The target was a DUF465 domain-containing protein from Hyphomicrobium.

Target sequence: MDNLPDVWQDSYICNLFWRQMMAITAHLAELAEKHRALEERIDQVVARPGSDDIEIRRLKQEKLKLKDEMERLRRETRH

Starting antibody Fv, with heavy (HC) and light (LC) chains each numbered sequentially: VH: QVQLQESGPGLVKPSETLSLTCTVSGFSMKYLEFHWVRQAPGKGLEWLGVISSSGSATYNTPFTSRLTISVDTSKNQFSLKLSSVTAADTAVYYCARSSTSKLDHWGQGTLVTVSS VL: EIVLTQSPDFQSVTPKEKVTITCRASQSIEYLLHWYQQKPDQSPKLLIKHISTLESGIPSRFSGSGSGTDFTLTINSLEAEDAATYYCQQAYDDPYTFGQGTKLEIK

Computed backbone of the complex, before any changes:
Amino acid sequence: MDNLPDVWQDSYICNLFWRQMMAITAHLAELAEKHRALEERIDQVVARPGSDDIEIRRLKQEKLKLKDEMERLRRETRH
Amino acid sequence: QVQLQESGPGLVKPSETLSLTCTVSGFSMKYLEFHWVRQAPGKGLEWLGVISSSGSATYNTPFTSRLTISVDTSKNQFSLKLSSVTAADTAVYYCARSSTSKLDHWGQGTLVTVSS
Amino acid sequence: EIVLTQSPDFQSVTPKEKVTITCRASQSIEYLLHWYQQKPDQSPKLLIKHISTLESGIPSRFSGSGSGTDFTLTINSLEAEDAATYYCQQAYDDPYTFGQGTKLEIK
Repeated sequence: MDNLPDVWQDSYICNLFWRQMMAITAHLAELAEKHRALEERIDQVVARPGSDDIEIRRLKQEKLKLKDEMERLRRETRH
Repeated sequence: QVQLQESGPGLVKPSETLSLTCTVSGFSMKYLEFHWVRQAPGKGLEWLGVISSSGSATYNTPFTSRLTISVDTSKNQFSLKLSSVTAADTAVYYCARSSTSKLDHWGQGTLVTVSS
Repeated sequence: EIVLTQSPDFQSVTPKEKVTITCRASQSIEYLLHWYQQKPDQSPKLLIKHISTLESGIPSRFSGSGSGTDFTLTINSLEAEDAATYYCQQAYDDPYTFGQGTKLEIK
């Protein structure tokens, strides 16, 4: 560790930071697709006659959890 | 058939309160959200705010001190009150609904003119 | 607040031509971009949801594309009833905002 040049330590830290940012970005894309699917599912269930109140509530709660997680991750990418 | 219809006075004096009601029919208000959007003559669309069927409301920032949105699901209605109006509040006011982020059904709109 | 800038503001168009309208967001709004059509003296109507999904009953000559900050509405073969003002809308963050509108007229 102490024998490495400062330039190499900075480059190594930059590579770790870059890999973490790529992982966060991929996770955000996954959450965004789940959020889109939930919106479409909620729209379908609401449009049906005799809509299932328990299912609609569960789906909307799941959507809120996704939005909260996405907002948390977005704040991390802002620095 | 899903319908939304705005109603209220078309003329309001400056400094008074603009009050509108949207009556809905052909669907249950449960688990939906209800929006107000306005359009000044010759201008674009301006989102005012939203209320959930449970009564939780969110307002566009410039209106937080003057705007109240309320809902009465027993009457199939939600309403808008905008206090201290000026000529700048002259617009067509639309009510609309959403199940998610999209305003999928709109009322026909009602013109409100603020004038002495 | 997220600003949506449409281009052009106005376009005079011949029937049967292809029309392209753009919407640019001041920050990424991911997939949460919707398009509305407003014919003269009518209320707005949802046209396209989530960038590219046509609302039920909308003719297939309408399409949407884009991602992130840059979005496009296309009318492949313009018909006379398509004369209207078109608005993009973002639902990524509060407050919801609309573009300033693009008015299409028939030549």

All structures, contacts and outcomes below reflect a structure prediction model's view of the interface, and none was measured in the laboratory.

In step 1, LC H50→R gave a binder predicted to be on par with the starting design, which remained the current lead. In CDR-L2, the histidine had rested against target R36 and E39 and hydrogen-bonded to E39. The arginine formed salt bridges with target E39 and D43 but brought its positive charge close to R36. Meanwhile, HC S99 lost its bond to target D43, and HC S101 and K102 lost theirs to E39, suggesting that the acidic residues had merely exchanged partners.

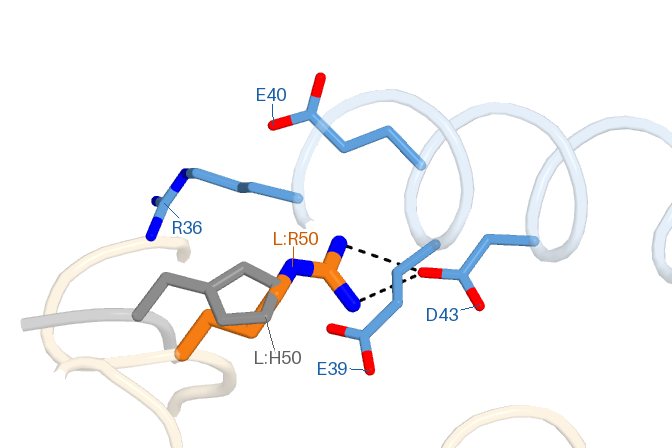
LC H50→R, with the old side chain in gray, the new one in orange and target R36, E39, E40 and D43 in blue. Throughout, dashed lines are the polar contacts of just the one model drawn; the discussion ignores those that don't recur across predictions.

In step 2, HC T100→R presumably made the binder inferior to the current lead. This CDR-H3 threonine had lain against target E39 and I42 while hydrogen-bonding to D43. The variant could not be placed reliably on the target, so its contacts were unknown. Arginine may have been too long for this position, despite the acidic surroundings.

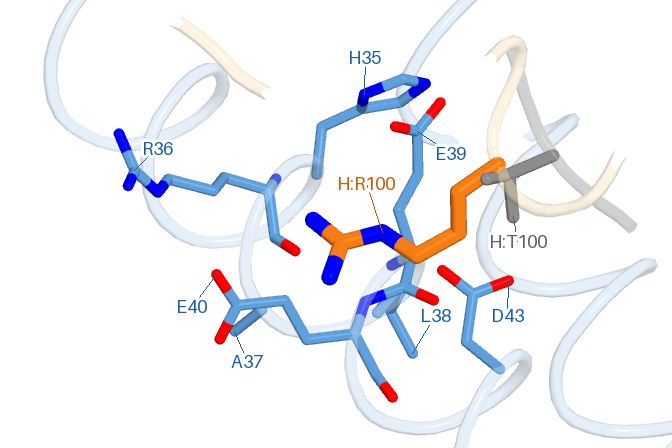
HC T100→R laid onto the earlier design's pose, with target H35 through E40 and D43.

For the binder carrying HC K102→H, in step 3, predicted association was disfavored relative to the current lead. The CDR-H3 lysine had formed salt bridges with target E39 and D43, and no dependable binding arrangement emerged without it. Histidine, shorter and mostly uncharged at neutral pH, was probably a poor substitute.

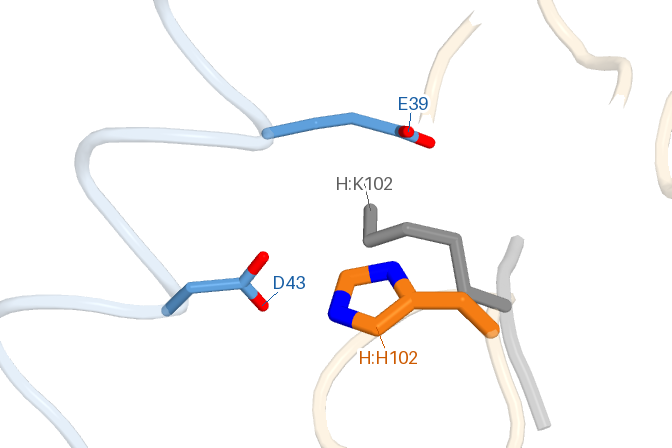
HC K102→H with target E39 and D43.

When HC L32→F was introduced in step 4, predicted binding held steady, and the replacement was not kept. Either side chain at this CDR-H1 position made hydrophobic contact with target V46. Neighboring HC Y31 gained contacts with target V46, S51 and D53 but lost those with R57 and K60, so the larger ring appeared to redistribute contacts without net benefit.

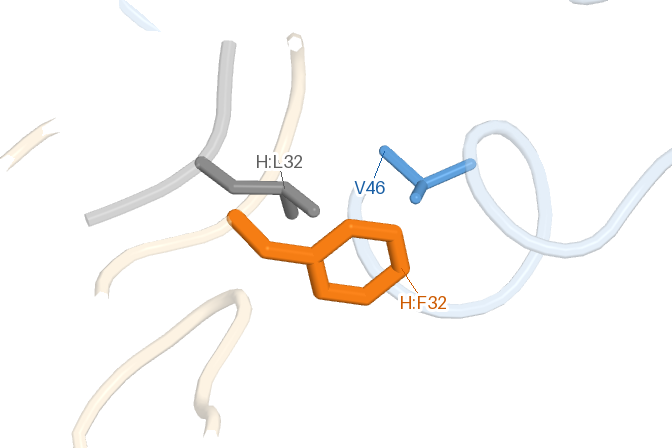
HC L32→F with target V46.

The modelled interface after HC S101→T, in step 5, was less stable than that of the current lead. The CDR-H3 serine had hydrogen-bonded to target E39. Threonine retains a hydroxyl, yet the variant's placement was uncertain, perhaps because the added methyl group was hard to accommodate in the loop.

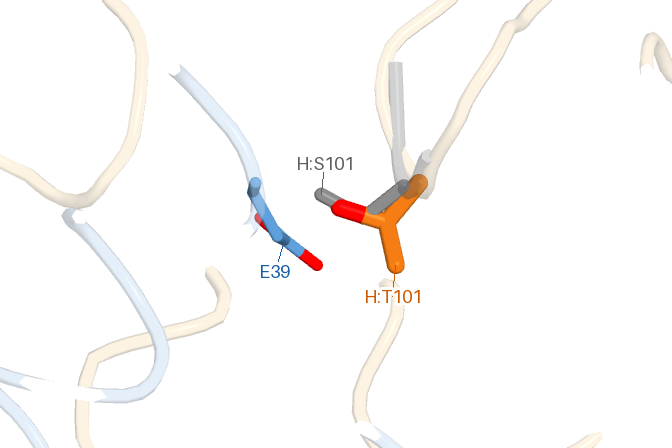
HC S101→T with target E39.

In step 6, LC E30→Y gave a binder predicted to be far tighter than the current lead. The CDR-L1 glutamate had formed a salt bridge with target R74, whereas the tyrosine lay across A32, M70 and R74. LC Y92 also gained packing against target K67 and E71 and a hydrogen bond to E71. Covering a partly nonpolar surface with a ring was apparently worth much more than the charge pair. This variant became the current lead.

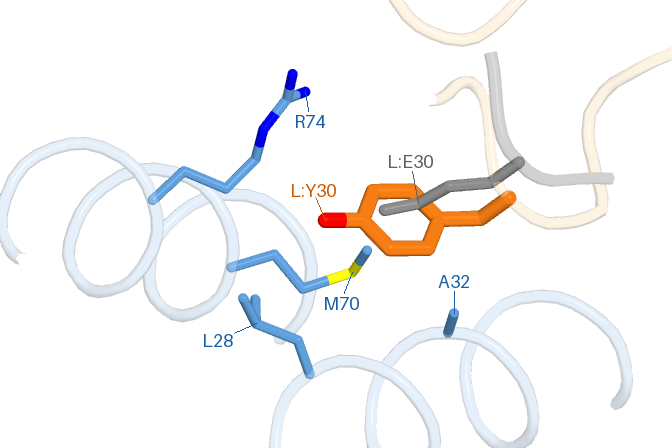
LC E30→Y with target L28, A32, M70 and R74.

In step 7, LC H50→R, now on the new background, presumably left binding on par with the current lead. The histidine's hydrogen bond to target E39 gave way to salt bridges with E39 and D43, and packing extended from R36 to E39 and E40. LC Y31 also picked up contacts with target H35. These additions did not explain the unchanged outcome, and the histidine was retained.

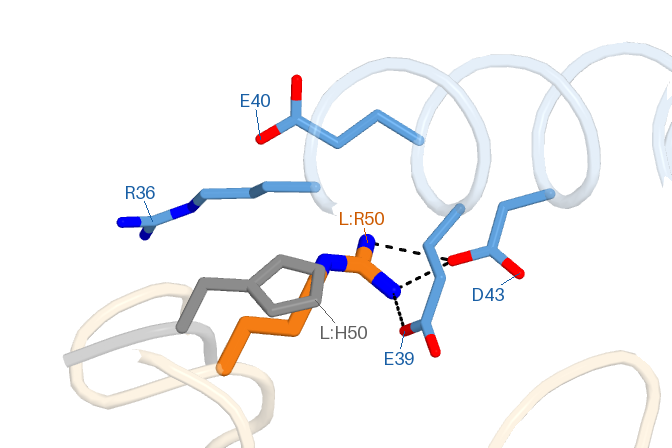
LC H50→R with target R36, E39, E40 and D43.

For the binder carrying HC K102→P, in step 8, predicted association was strongly disfavored relative to the current lead. The salt bridges to target E39 and D43 disappeared, and proline made no lasting contact in their place. Together with step 3, this pointed to a need for a long, positively charged side chain. Proline may also have distorted the loop by restricting its backbone.

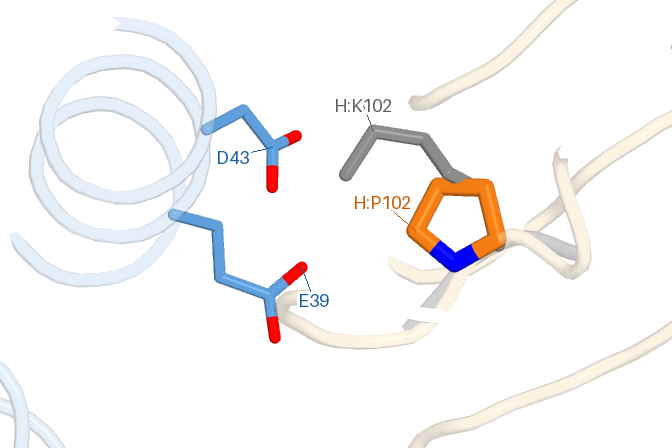
HC K102→P with target E39 and D43.

When LC Y92→W was introduced in step 9, predicted binding improved. The CDR-L3 tyrosine had contacted target K67, E71 and R74. Tryptophan gave up R74, kept the packing and hydrogen bonds at K67 and E71, and reached H35 and M70. Elsewhere, HC Y31 gained contact with target V46, and LC Y31 a hydrogen bond to target E33. The larger ring plausibly covered more of the surface around target M70, which LC Y30 also touched. The variant, carrying both aromatic replacements, became the current lead.

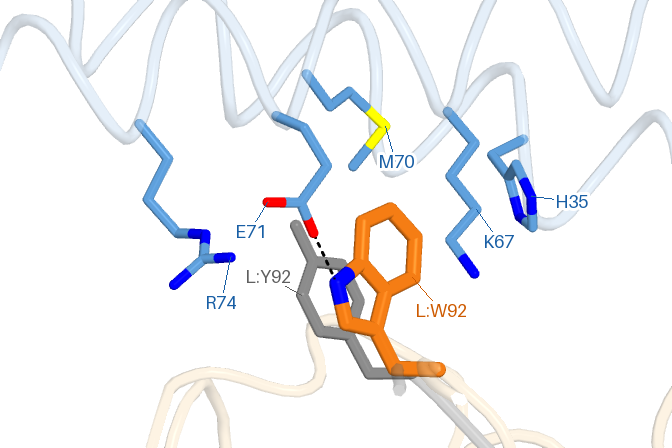
LC Y92→W with target H35, K67, M70, E71 and R74.

The modelled interface after LC W92→E, in step 10, was far less stable. Glutamate formed a salt bridge with target R74 but gave up all of the tryptophan's contacts with H35, K67, M70 and E71. HC Y31 and T100 also lost contacts, although HC S99 and K102 gained some. As at LC position 30, aromatic coverage seemed to matter more than pairing with target R74, and the tryptophan stayed.

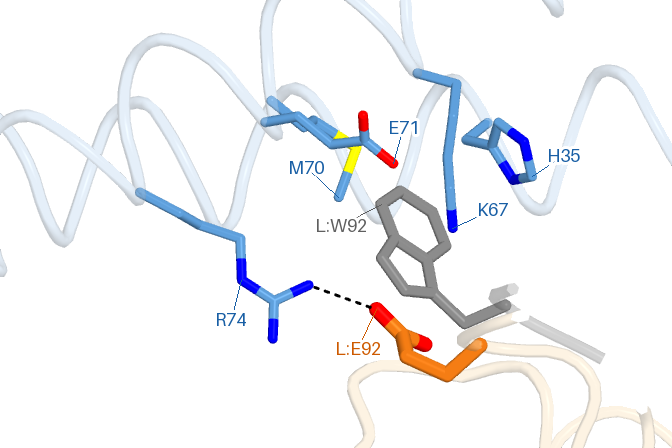
LC W92→E with target H35, K67, M70, E71 and R74.

In step 11, LC H50→R gave a binder predicted to be looser than the current lead. Arginine again replaced the hydrogen bond to target E39 with salt bridges to E39 and D43. This time, however, HC Y31 and S99 lost their packing against target V46, and HC T100 its packing against D43. A previously neutral replacement had become costly, possibly because it disturbed the heavy-chain fit of this particular lead.

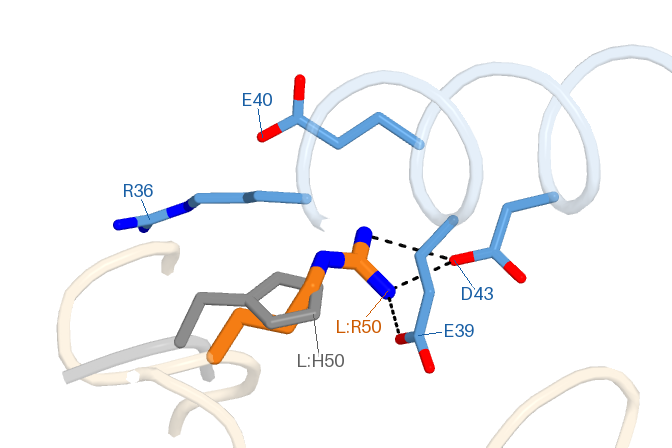
LC H50→R with target R36, E39, E40 and D43.

In step 12, LC Y31→F presumably left the binder on par with the current lead and was not adopted. Phenylalanine preserved this CDR-L1 ring's contacts with target A32, E33 and R36 and lost only the hydrogen bond to E33. The hydroxyl therefore appeared dispensable.

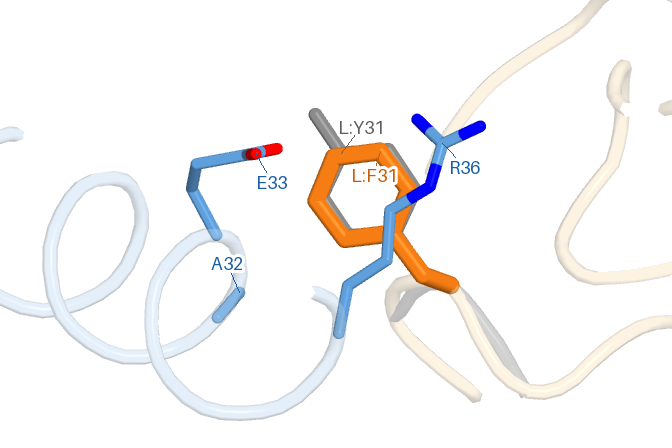
LC Y31→F with target A32, E33 and R36.

For the binder carrying HC K30→S, in step 13, predicted association was disfavored relative to the current lead. The CDR-H1 lysine had formed a salt bridge with target D53, whereas the short, neutral serine found no consistent partner. Packing of HC Y31 against target V46 and of HC T100 against D43 was also lost. The charge pair may have helped hold this end of the interface in place.

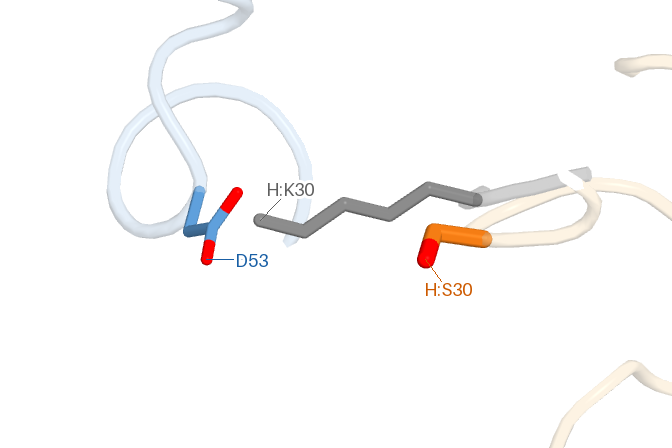
HC K30→S with target D53.

When HC S99→F was introduced in step 14, predicted binding declined sharply. The CDR-H3 serine had sat against target D43 and V46 and hydrogen-bonded to D43. Phenylalanine touched both residues and also A47, but could not supply that bond, and HC T100 and LC Y31 lost some of their contacts. A bulky nonpolar ring beside a carboxylate probably cost more than the extra packing returned.

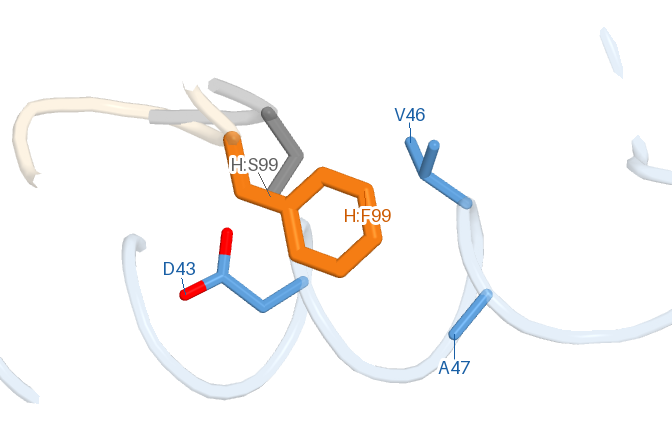
HC S99→F with target D43, V46 and A47.

The modelled interface after LC H50→Y, in step 15, was far less stable. Tyrosine hydrogen-bonded to target D43 as well as E39 but lacked the histidine's packing against R36. As in step 11, HC S99 and T100 lost packing against target V46 and D43, respectively. Longer side chains here may have intruded on the site used by CDR-H3, with arginine's charge offering a compensation that tyrosine lacked.

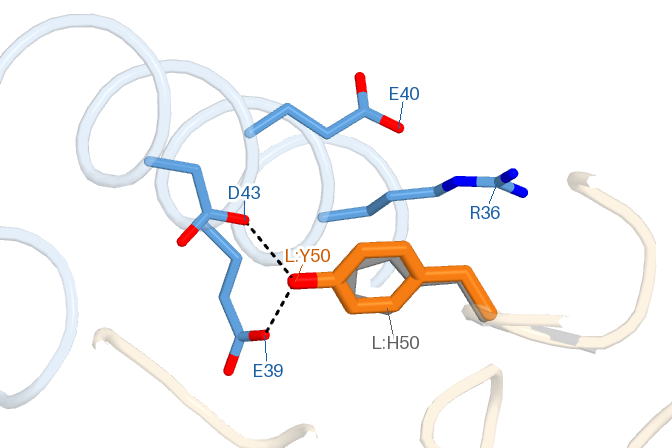
LC H50→Y with target R36, E39, E40 and D43.

In step 16, HC S101→T gave a binder predicted to be looser than the current lead, echoing step 5. Here the threonine kept the hydrogen bond to target E39 and added packing against it. HC T100 gained a hydrogen bond to the same glutamate, LC Y31 switched its hydrogen bonding from target E33 to H35, and HC S99 and LC L32 lost packing. The contacts did not clearly explain the decline, although a branched side chain may have strained the loop.

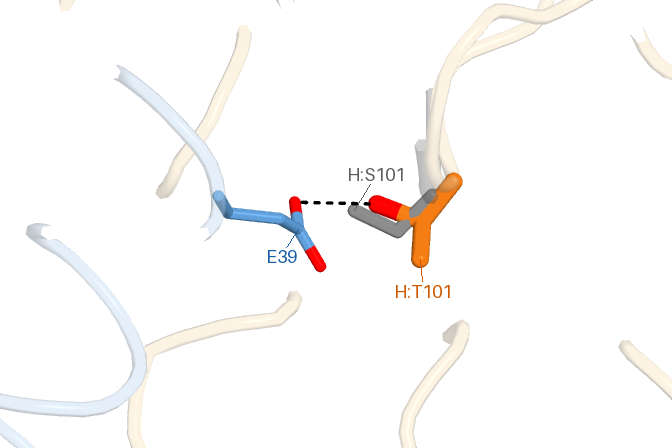
HC S101→T with target E39.

In step 17, LC S52→D presumably left binding on par with the current lead and was not carried forward. The CDR-L2 serine had made no persistent contact, while aspartate formed a salt bridge with target R36. A charge pair at the rim may have done little more than repay the cost of displacing water. The shifts elsewhere matched those of step 16, suggesting that they alone had not caused that decline.

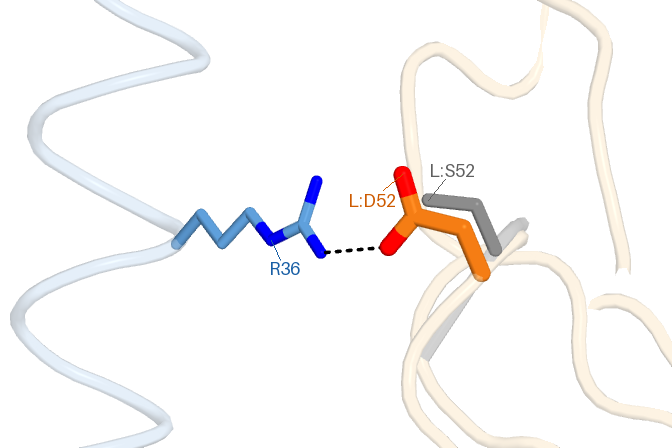
LC S52→D with target R36.

For the binder carrying LC T53→Y, in step 18, predicted association was on par with the current lead. This CDR-L2 threonine had only grazed target E40. Tyrosine leaned against target R36, while LC Y31 lost its hydrogen bond to target E33. Added contact with R36 again brought no evident gain, and the threonine was kept.

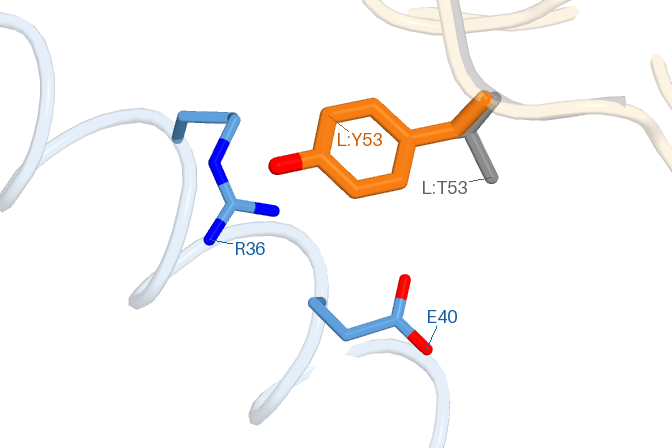
LC T53→Y with target R36 and E40.

The best design overall was the lead from step 9, carrying LC E30→Y + LC Y92→W. It was predicted to bind far better than the starting design, with moderate confidence in its modelled interface.

Final design: VH: QVQLQESGPGLVKPSETLSLTCTVSGFSMKYLEFHWVRQAPGKGLEWLGVISSSGSATYNTPFTSRLTISVDTSKNQFSLKLSSVTAADTAVYYCARSSTSKLDHWGQGTLVTVSS VL: EIVLTQSPDFQSVTPKEKVTITCRASQSIYYLLHWYQQKPDQSPKLLIKHISTLESGIPSRFSGSGSGTDFTLTINSLEAEDAATYYCQQAWDDPYTFGQGTKLEIK

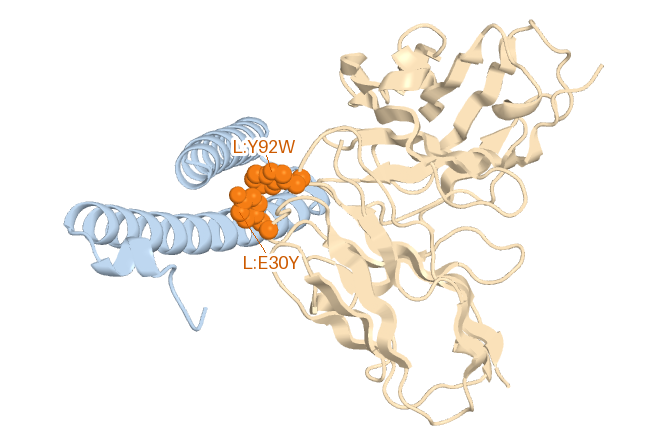
The whole final complex, with the target in pale blue, the binder in pale orange and the side chains from LC E30→Y + LC Y92→W as orange spheres.

Taken together, the predictions favored large aromatic side chains over the helical surface formed by target A32, H35, K67, M70 and E71. LC Y30 and W92 supplied them, and at both positions a glutamate paired with target R74 fared much worse. The acidic patch at target E39 and D43 favored different chemistry: small hydroxyl-bearing residues at HC S99, T100 and S101, and lysine at HC 102. A further lysine, HC K30, was favored opposite target D53. Phenylalanine was tolerated at HC 32 against target V46, and at LC 31 against target A32, E33 and R36.

The predictions disfavored removing either lysine or enlarging the small CDR-H3 residues, even by a methyl group at HC 101. Histidine was the safest residue tested at LC 50, where longer side chains reaching target D43 were neutral at best. Extra contact with target R36 from LC 52 or 53 offered no predicted advantage, and new salt bridges or hydrogen bonds alone were a poor guide to improvement.